# Substitutions in a minibinder against a formylmethanofuran dehydrogenase subunit E domain

The target is a formylmethanofuran dehydrogenase subunit E domain-containing protein from an Armatimonadota bacterium.

Target sequence: MKEFTDLDFAKSYHGHLGPFLVIGIKMGNRAIRELKPESCFQLQATVHCPENPPPSCVIDGIQLSSGCTMGKGNIAHSPTSGEVKAVFTNKNTGQSVEIELKDEFLHKATEVLKSAGEEEASMLCWNSADDDMFIVQHLPNTCRTQ

Starting binder: VPLSEIIRFVLEHLLRMLERQDDERPSREMRERMRSFERLLEKLAERSGGDRRERLNRIAARLADLRKNFSPADFRDFKDELRRVIASM

Co-folded model of the target and the binder:
Amino acid sequence: MKEFTDLDFAKSYHGHLGPFLVIGIKMGNRAIRELKPESCFQLQATVHCPENPPPSCVIDGIQLSSGCTMGKGNIAHSPTSGEVKAVFTNKNTGQSVEIELKDEFLHKATEVLKSAGEEEASMLCWNSADDDMFIVQHLPNTCRTQ
Amino acid sequence: VPLSEIIRFVLEHLLRMLERQDDERPSREMRERMRSFERLLEKLAERSGGDRRERLNRIAARLADLRKNFSPADFRDFKDELRRVIASM
């Protein structure tokens, strides 16, 4: 699968460009790099994020980049009080990866949003290195041994 | 969160982006990323006063000059300046 890079389309789809939309796009792109699916039909995602915007906008970003969507039934939302992370599974290999937004980055990006505006916060998120934003952890395949 | 911590965070991410590039002329994509940081620094400068405002505007101007008139030596010197500024915060 190719990574999603069309931020103009993302803005048109979502209605505006926001930092959590971009964070979600990057989470799905990272999952594709880690899990190497042949198509979006091999992927499933569970998104752990707050119920309301702005953080819930990460779901739209994940849908755009991973192809895990409500309509295909391969995305689920698990509400949190503040945490933003997602678990992606390649159904063909059984491999899973957890991608967690670092709390420090989340707080600083939110402050950039307040201080500079949504386009600037979005572009900061887009231009930041993945390892500065995310904790990436491959999950053990313990479910297959049970 | 103090504004100084937000500025440090932004400068750290700018520096990390620049450090991932060779000291060669930046691509169009890289120049667009540099421009995005320029705008972000200018917005933070607007919320700053005194020496901090002047420093942020100077950093943004140097970044714009590198984007428009690239020099490997100036690029290296700019990264060194960023390291010094971040270390002083």

Every structure and outcome here is computed from predictions of the binding interface, rather than measured.

## Candidate 1: H13L/R33Q/E46R/R47H

Problem: On the binder's first helix, H13 touches target F105, L124 and D132 and hydrogen-bonds to S128. On its second, R33 meets target N127, E46 has no steady partner, and R47 rests against target S115, bonding to its backbone. Is H13L/R33Q/E46R/R47H expected to enhance or reduce affinity?

Solution: Expected to reduce it, so the starting design remains the parent. L13 loses the S128 bond, Q33 still meets N127, and H47 keeps only the backbone bond. Binder K43 gains a salt bridge to target E120. No single substitution can be blamed.

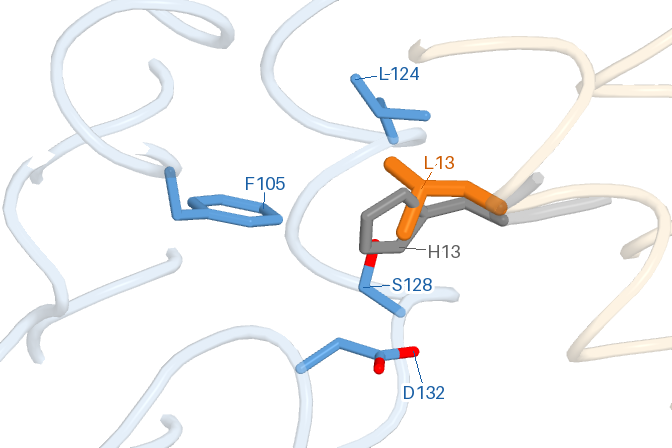
H13L near target F105, L124, S128 and D132, with the old side chain gray, the new one orange and the target's residues blue. In every panel, a dashed line is a polar contact in that particular model; a bond that most other predictions lack is treated as absent in the text.

## Candidate 2: E5D/H13M/S36I/R39K

Problem: Binder E5 grazes target K108, H13 meets F105, L124, S128 and D132, and S36 touches M123. Binder R39 has no steady partner. What does E5D/H13M/S36I/R39K do to predicted binding?

Solution: It impairs it, and the parent stays. M13 loses F105 and the S128 bond, while the other positions keep their contacts. Those losses may matter, but they are not tested alone.

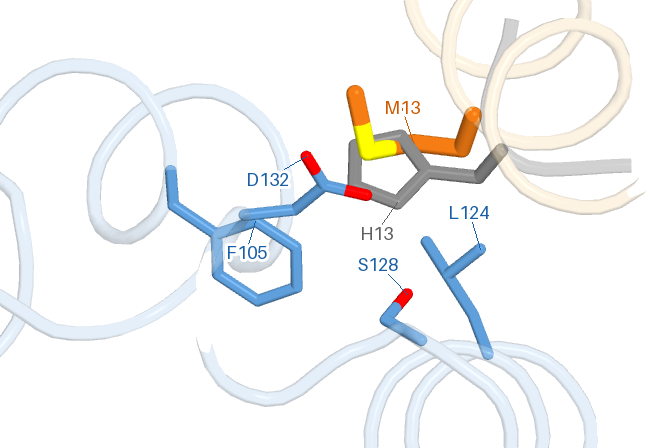
H13M with target F105, L124, S128 and D132.

## Candidate 3: R33Q

Problem: Binder R33 lies against target N127. Does R33Q help, hurt or stay neutral in the prediction?

Solution: It is about neutral and is not kept. Glutamine reaches N127 too, so this contact apparently needs no positive charge.

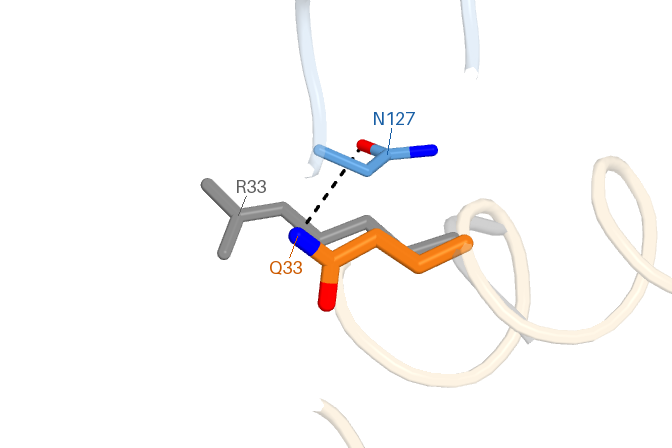
R33Q beside target N127.

## Candidate 4: M30D

Problem: M30, on the binder's second helix, makes no steady target contact. What does M30D do to predicted affinity?

Solution: It raises it, and this becomes the parent. D30 makes no steady contact either, but binder R20 gains a hydrogen bond to the backbone of target N127. The effect is probably indirect, perhaps a local adjustment that positions R20.

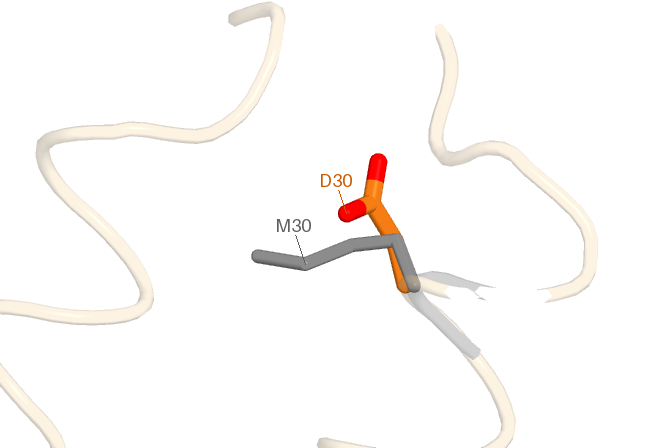
M30D, with no target residue close enough to draw.

## Candidate 5: F9M/H13Q/R20Q/R47M

Problem: Binder F9 nestles among target F105, K108, V112 and L124, with H13 alongside. Binder R20 bonds to target N127 and touches A129, while R47 meets S115. Should we expect F9M/H13Q/R20Q/R47M to enhance or reduce affinity?

Solution: Expect a sharp reduction; the parent stays. Q13 hydrogen-bonds to D132 and the A129 backbone but leaves F105. M9 loses V112, Q20 disengages, and M47 keeps S115. Binder R16 also loses target D132, and binder F37 shifts from L124 to N127. The new hydrogen bonds seemingly cannot offset this much disruption.

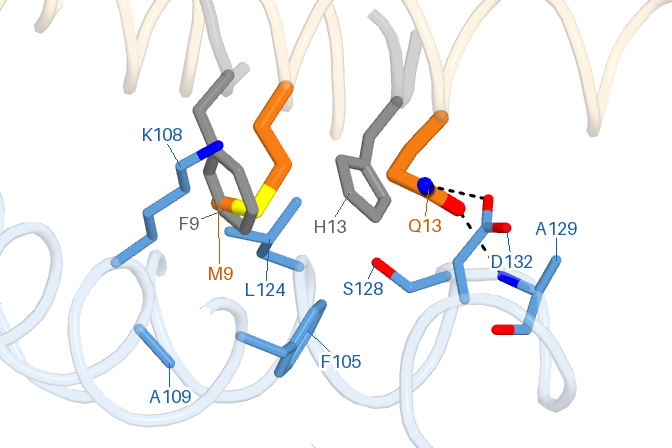
H13Q and F9M with target F105, K108, A109, L124, S128, A129 and D132.

## Candidate 6: R20F

Problem: R20, on the binder's first helix, bonds to the backbone of target N127 and lies against A129. How does R20F affect modelled binding?

Solution: It impairs it and is dropped. F20 only brushes A129. Its ring cannot donate a hydrogen bond, which likely makes it a poor partner for this exposed backbone.

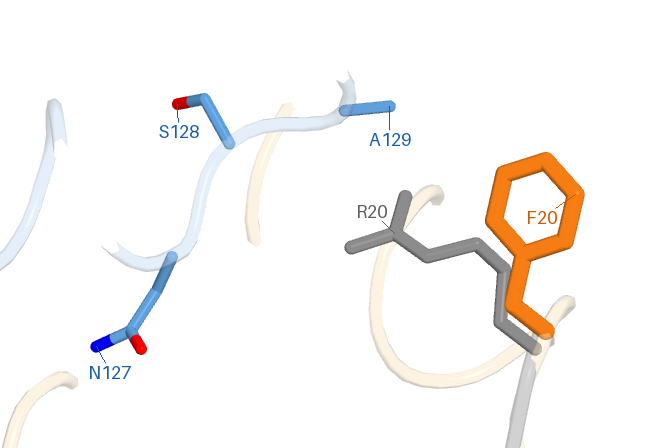
R20F near target N127, S128 and A129.

## Candidate 7: L44T

Problem: L44, on the binder's second helix, just skims target S115. Is L44T predicted to help, hurt or be neutral?

Solution: It hurts, so L44 stays. T44 has no steady target contact. So faint a loss explains little; threonine may also support the helix less well than leucine.

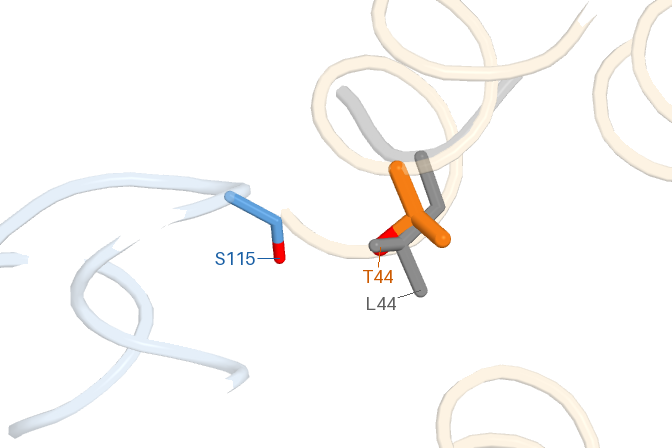
L44T near target S115.

## Candidate 8: K43S

Problem: Binder K43 stretches along target A116 and E120. What happens to computed affinity with K43S?

Solution: It falls steeply, and K43 stays. The prediction no longer settles on a reliable bound arrangement, so new contacts cannot be read. Lysine plausibly supplies both reach and a charge complementary to E120, and serine offers neither.

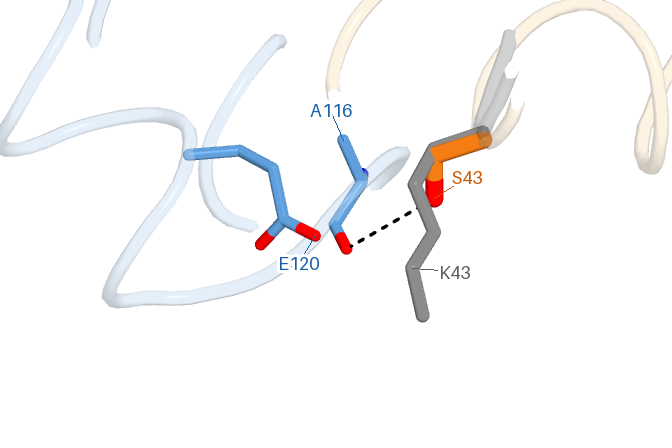
K43S with target A116 and E120.

## Candidate 9: F37Y

Problem: F37, on the binder's second helix, leans on target L124. Is F37Y expected to be affinity-enhancing or affinity-reducing?

Solution: Expected to be enhancing, and it joins the parent. Y37 keeps the L124 contact without adding another, so the contacts do not explain the gain. The hydroxyl may suit a partly exposed position while the ring still covers the leucine.

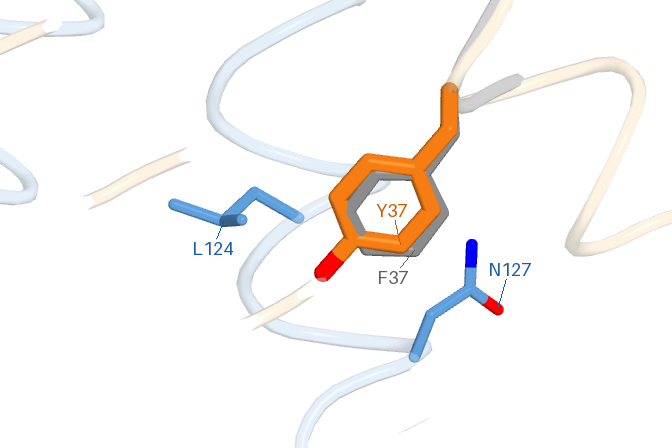
F37Y near target L124 and N127.

## Candidate 10: E5R/F9L/L40F/L44N

Problem: Binder F9 sits among target F105, K108, V112 and L124, and L40 touches E120 and L124. Binder E5 grazes target K108, and L44 grazes S115 and A116. What does E5R/F9L/L40F/L44N do to predicted binding?

Solution: It impairs it severely and is discarded. The binder docks differently: R5 bonds to target H107, L9 meets target F20 and P54, F40 meets P50 and S81, and N44 bonds to the S81 backbone. Changing several hydrophobic residues together probably spoils the original fit.

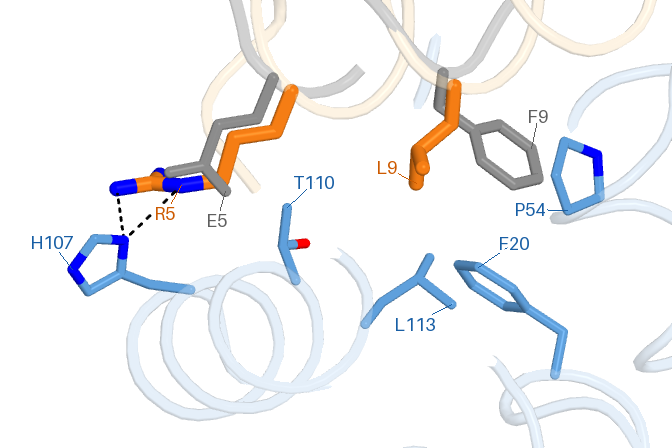
F9L and E5R, with the old binder laid onto the new pose, near target F20, P54, H107, T110 and L113.

## Candidate 11: L3V

Problem: L3, early in the binder's first helix, brushes target S115. Rate L3V in the model: helps, hurts or neutral?

Solution: Roughly neutral, and the parent stays. V3 has no steady target contact, suggesting that the light touch contributes little.

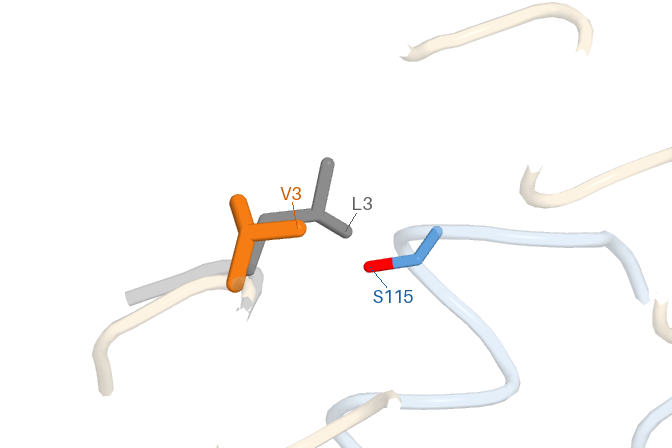
L3V near target S115.

## Candidate 12: I6V

Problem: I6, on the binder's first helix, rests on target E111 and V112. What does I6V do to predicted affinity?

Solution: Nothing meaningful, and I6 is retained. Valine reaches both residues, although binder Y37 loses target L124. A slightly smaller branched side chain seems sufficient here.

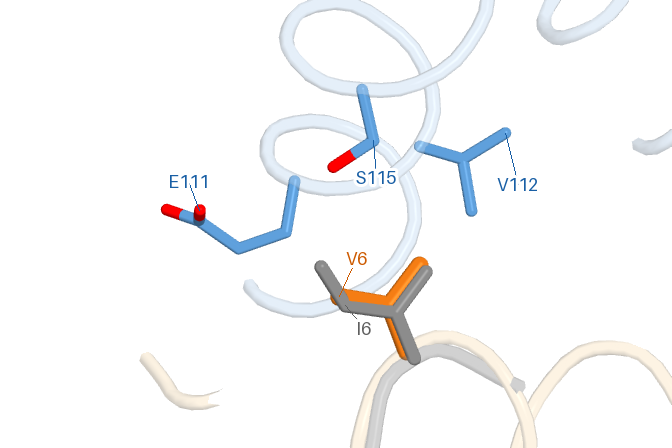
I6V with target E111, V112 and S115.

## Candidate 13: V10I

Problem: V10, on the binder's first helix, makes glancing contact with target V112. Is V10I expected to enhance or reduce affinity?

Solution: Expected to reduce it greatly, so V10 stays. I10 presses against V112 and L124, while binder L40 loses L124. The extra methyl group may crowd an already snug interface and displace its neighbor.

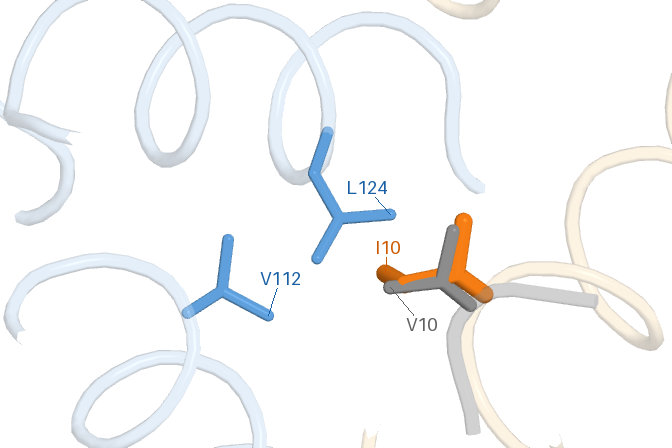
V10I with target V112 and L124.

## Candidate 14: F9M

Problem: The ring of binder F9 contacts target F105, K108, V112 and L124. How does F9M alone affect computed binding?

Solution: It impairs it badly and is rejected. No dependable docking emerges. Flexible methionine probably cannot replace a broad, rigid ring on this patch, consistent with both earlier candidates that replace F9.

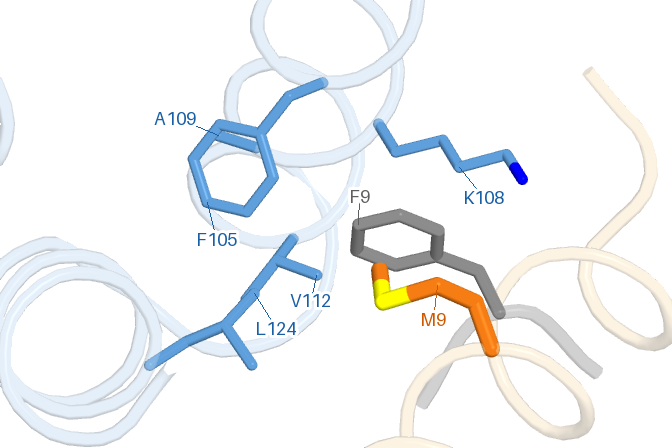
F9M among target F105, K108, A109, V112 and L124.

## Candidate 15: R47S

Problem: Binder R47 lies against target S115 and hydrogen-bonds to the backbone of K114 and S115. Is R47S predicted to help, hurt or be neutral?

Solution: About neutral, and the parent stays. S47 keeps only the S115 backbone bond, so arginine's other contacts appear dispensable.

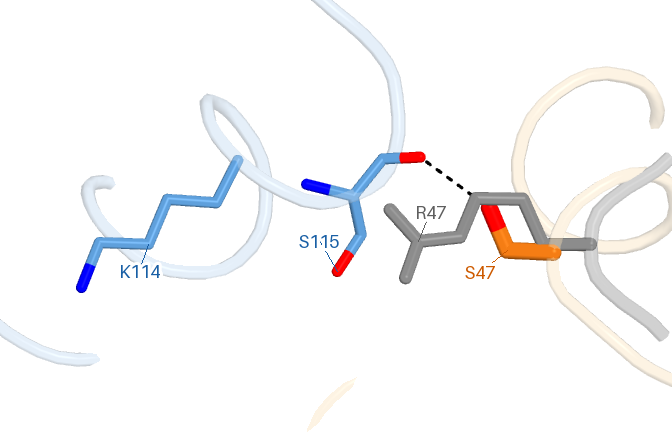
R47S near target K114 and S115.

## Candidate 16: V1S/L3M/H13L/E32R

Problem: Binder V1, at the chain's tip, touches target H107 and E111, and L3 skims S115. Binder H13 now meets only target F105 and D132, and E32 has no steady partner. What does V1S/L3M/H13L/E32R do to modelled affinity?

Solution: It raises it, and all four enter the parent. L13 adds L124 to its partners, M3 still skims S115, and S1 and R32 make no steady contact. Leucine plausibly suits the hydrophobic F105/L124 pair, and unlike in candidate 1, there is no S128 bond to lose. Still, H13L is never isolated, so the credit belongs to the group.

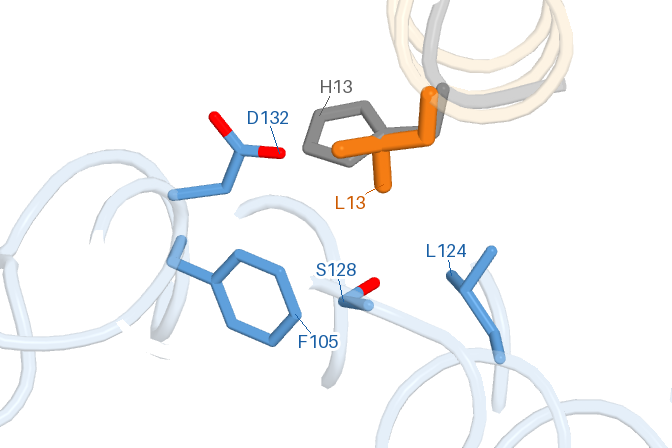
H13L with target F105, L124, S128 and D132.

## Candidate 17: D23E

Problem: D23, in a binder loop, has no steady target contact. Is D23E expected to enhance or reduce affinity?

Solution: Expected to do neither, and it is not kept. E23 preserves the charge and likewise stays off the target.

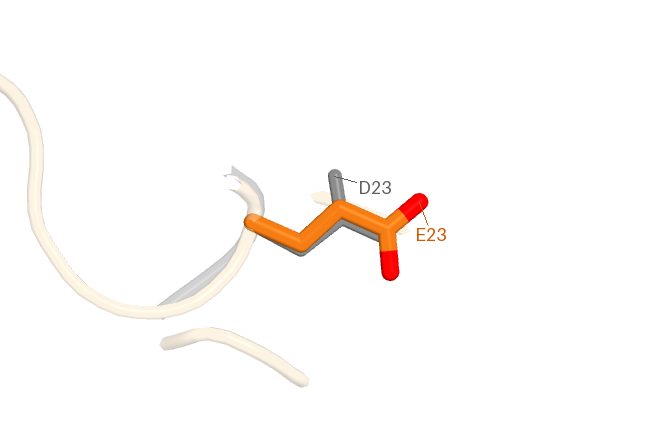
D23E, with no target residue near enough to draw.

## Candidate 18: S4R/E24G/R33K/L40I

Problem: Binder S4 and loop residue E24 have no steady partners. Binder R33 meets target N127, and L40 covers E120 and L124. What does S4R/E24G/R33K/L40I do to predicted binding?

Solution: It impairs it, and the parent stays. K33 and I40 keep the same partners, R4 and G24 gain none, and binder L44 settles against target S115. The contacts do not explain the decline; altered shape at 40 or a looser loop could contribute.

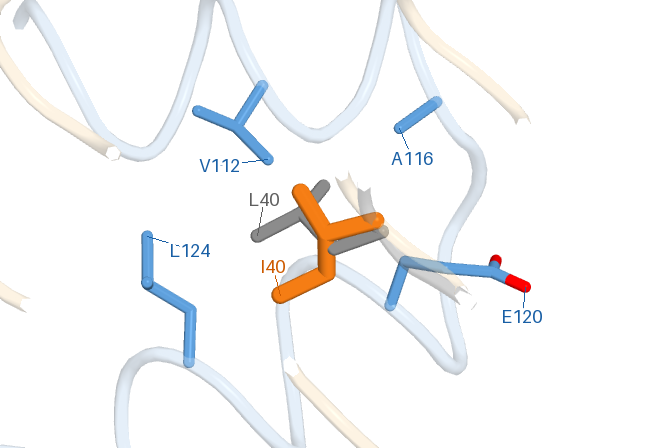
L40I with target V112, A116, E120 and L124.

## Candidate 19: I6Y

Problem: In this parent, binder I6 rests on target E111. Does I6Y help, hurt or stay neutral in the prediction?

Solution: It hurts substantially and is dropped. Y6 keeps E111 and reaches S115, forming a hydrogen bond there. Since valine is tolerated, the likely trouble is bulk that disturbs the fit despite the added bond.

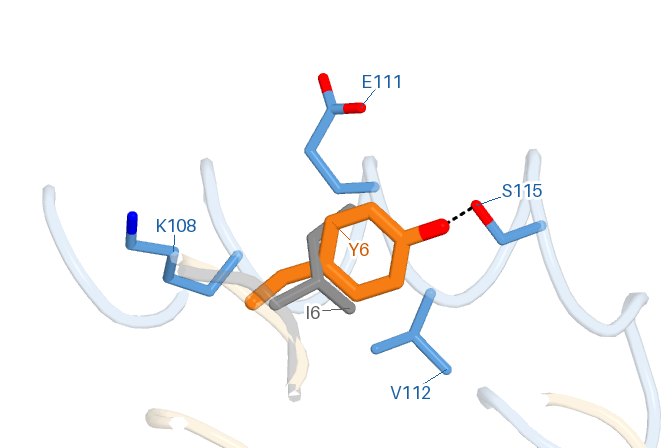
I6Y with target K108, E111, V112 and S115.

## The resulting design

Candidate 16 is the best overall, carrying V1S/L3M/H13L/M30D/E32R/F37Y. It is predicted to bind far better than the starting design, with a confidently modelled interface.

Final binder: SPMSEIIRFVLELLLRMLERQDDERPSREDRRRMRSYERLLEKLAERSGGDRRERLNRIAARLADLRKNFSPADFRDFKDELRRVIASM

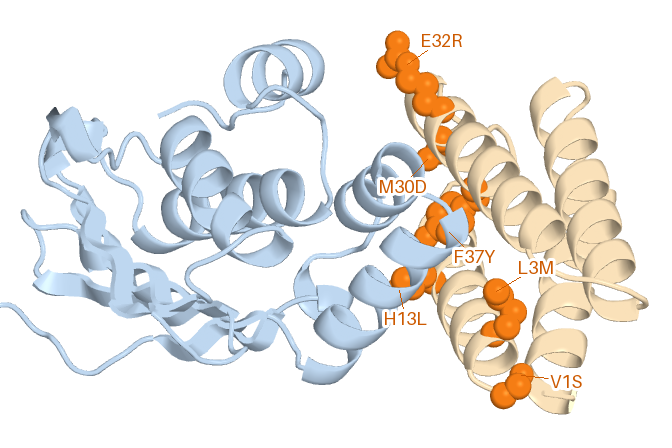
The whole final complex, with the target pale blue, the binder pale orange and side chains that differ from the start as orange spheres.

## What this target wants from a binder

The predictions favor a closely fitted hydrophobic center over target F105 and L124. Binder position 9 needs its aromatic ring, with L13, Y37 and L40 around it. Tyrosine beats phenylalanine at 37, while the support for L13 and L40 comes only from combined substitutions. Compact branched residues suit the neighboring positions: isoleucine or valine at 6, and valine at 10.

Around that center, the predictions favor long, positive side chains. Binder K43 lies along target A116 and E120, and in the final model R16 and R20 both form salt bridges with target D132. Aspartate at binder position 30 and leucine at 44 are preferred despite little or no direct contact, while positions 3, 23, 33 and 47 each tolerate a replacement.

The computed results argue against removing the ring at 9, shortening 43 to serine, putting phenylalanine at 20, or adding bulk at 6 or 10, even when that bulk makes new contacts.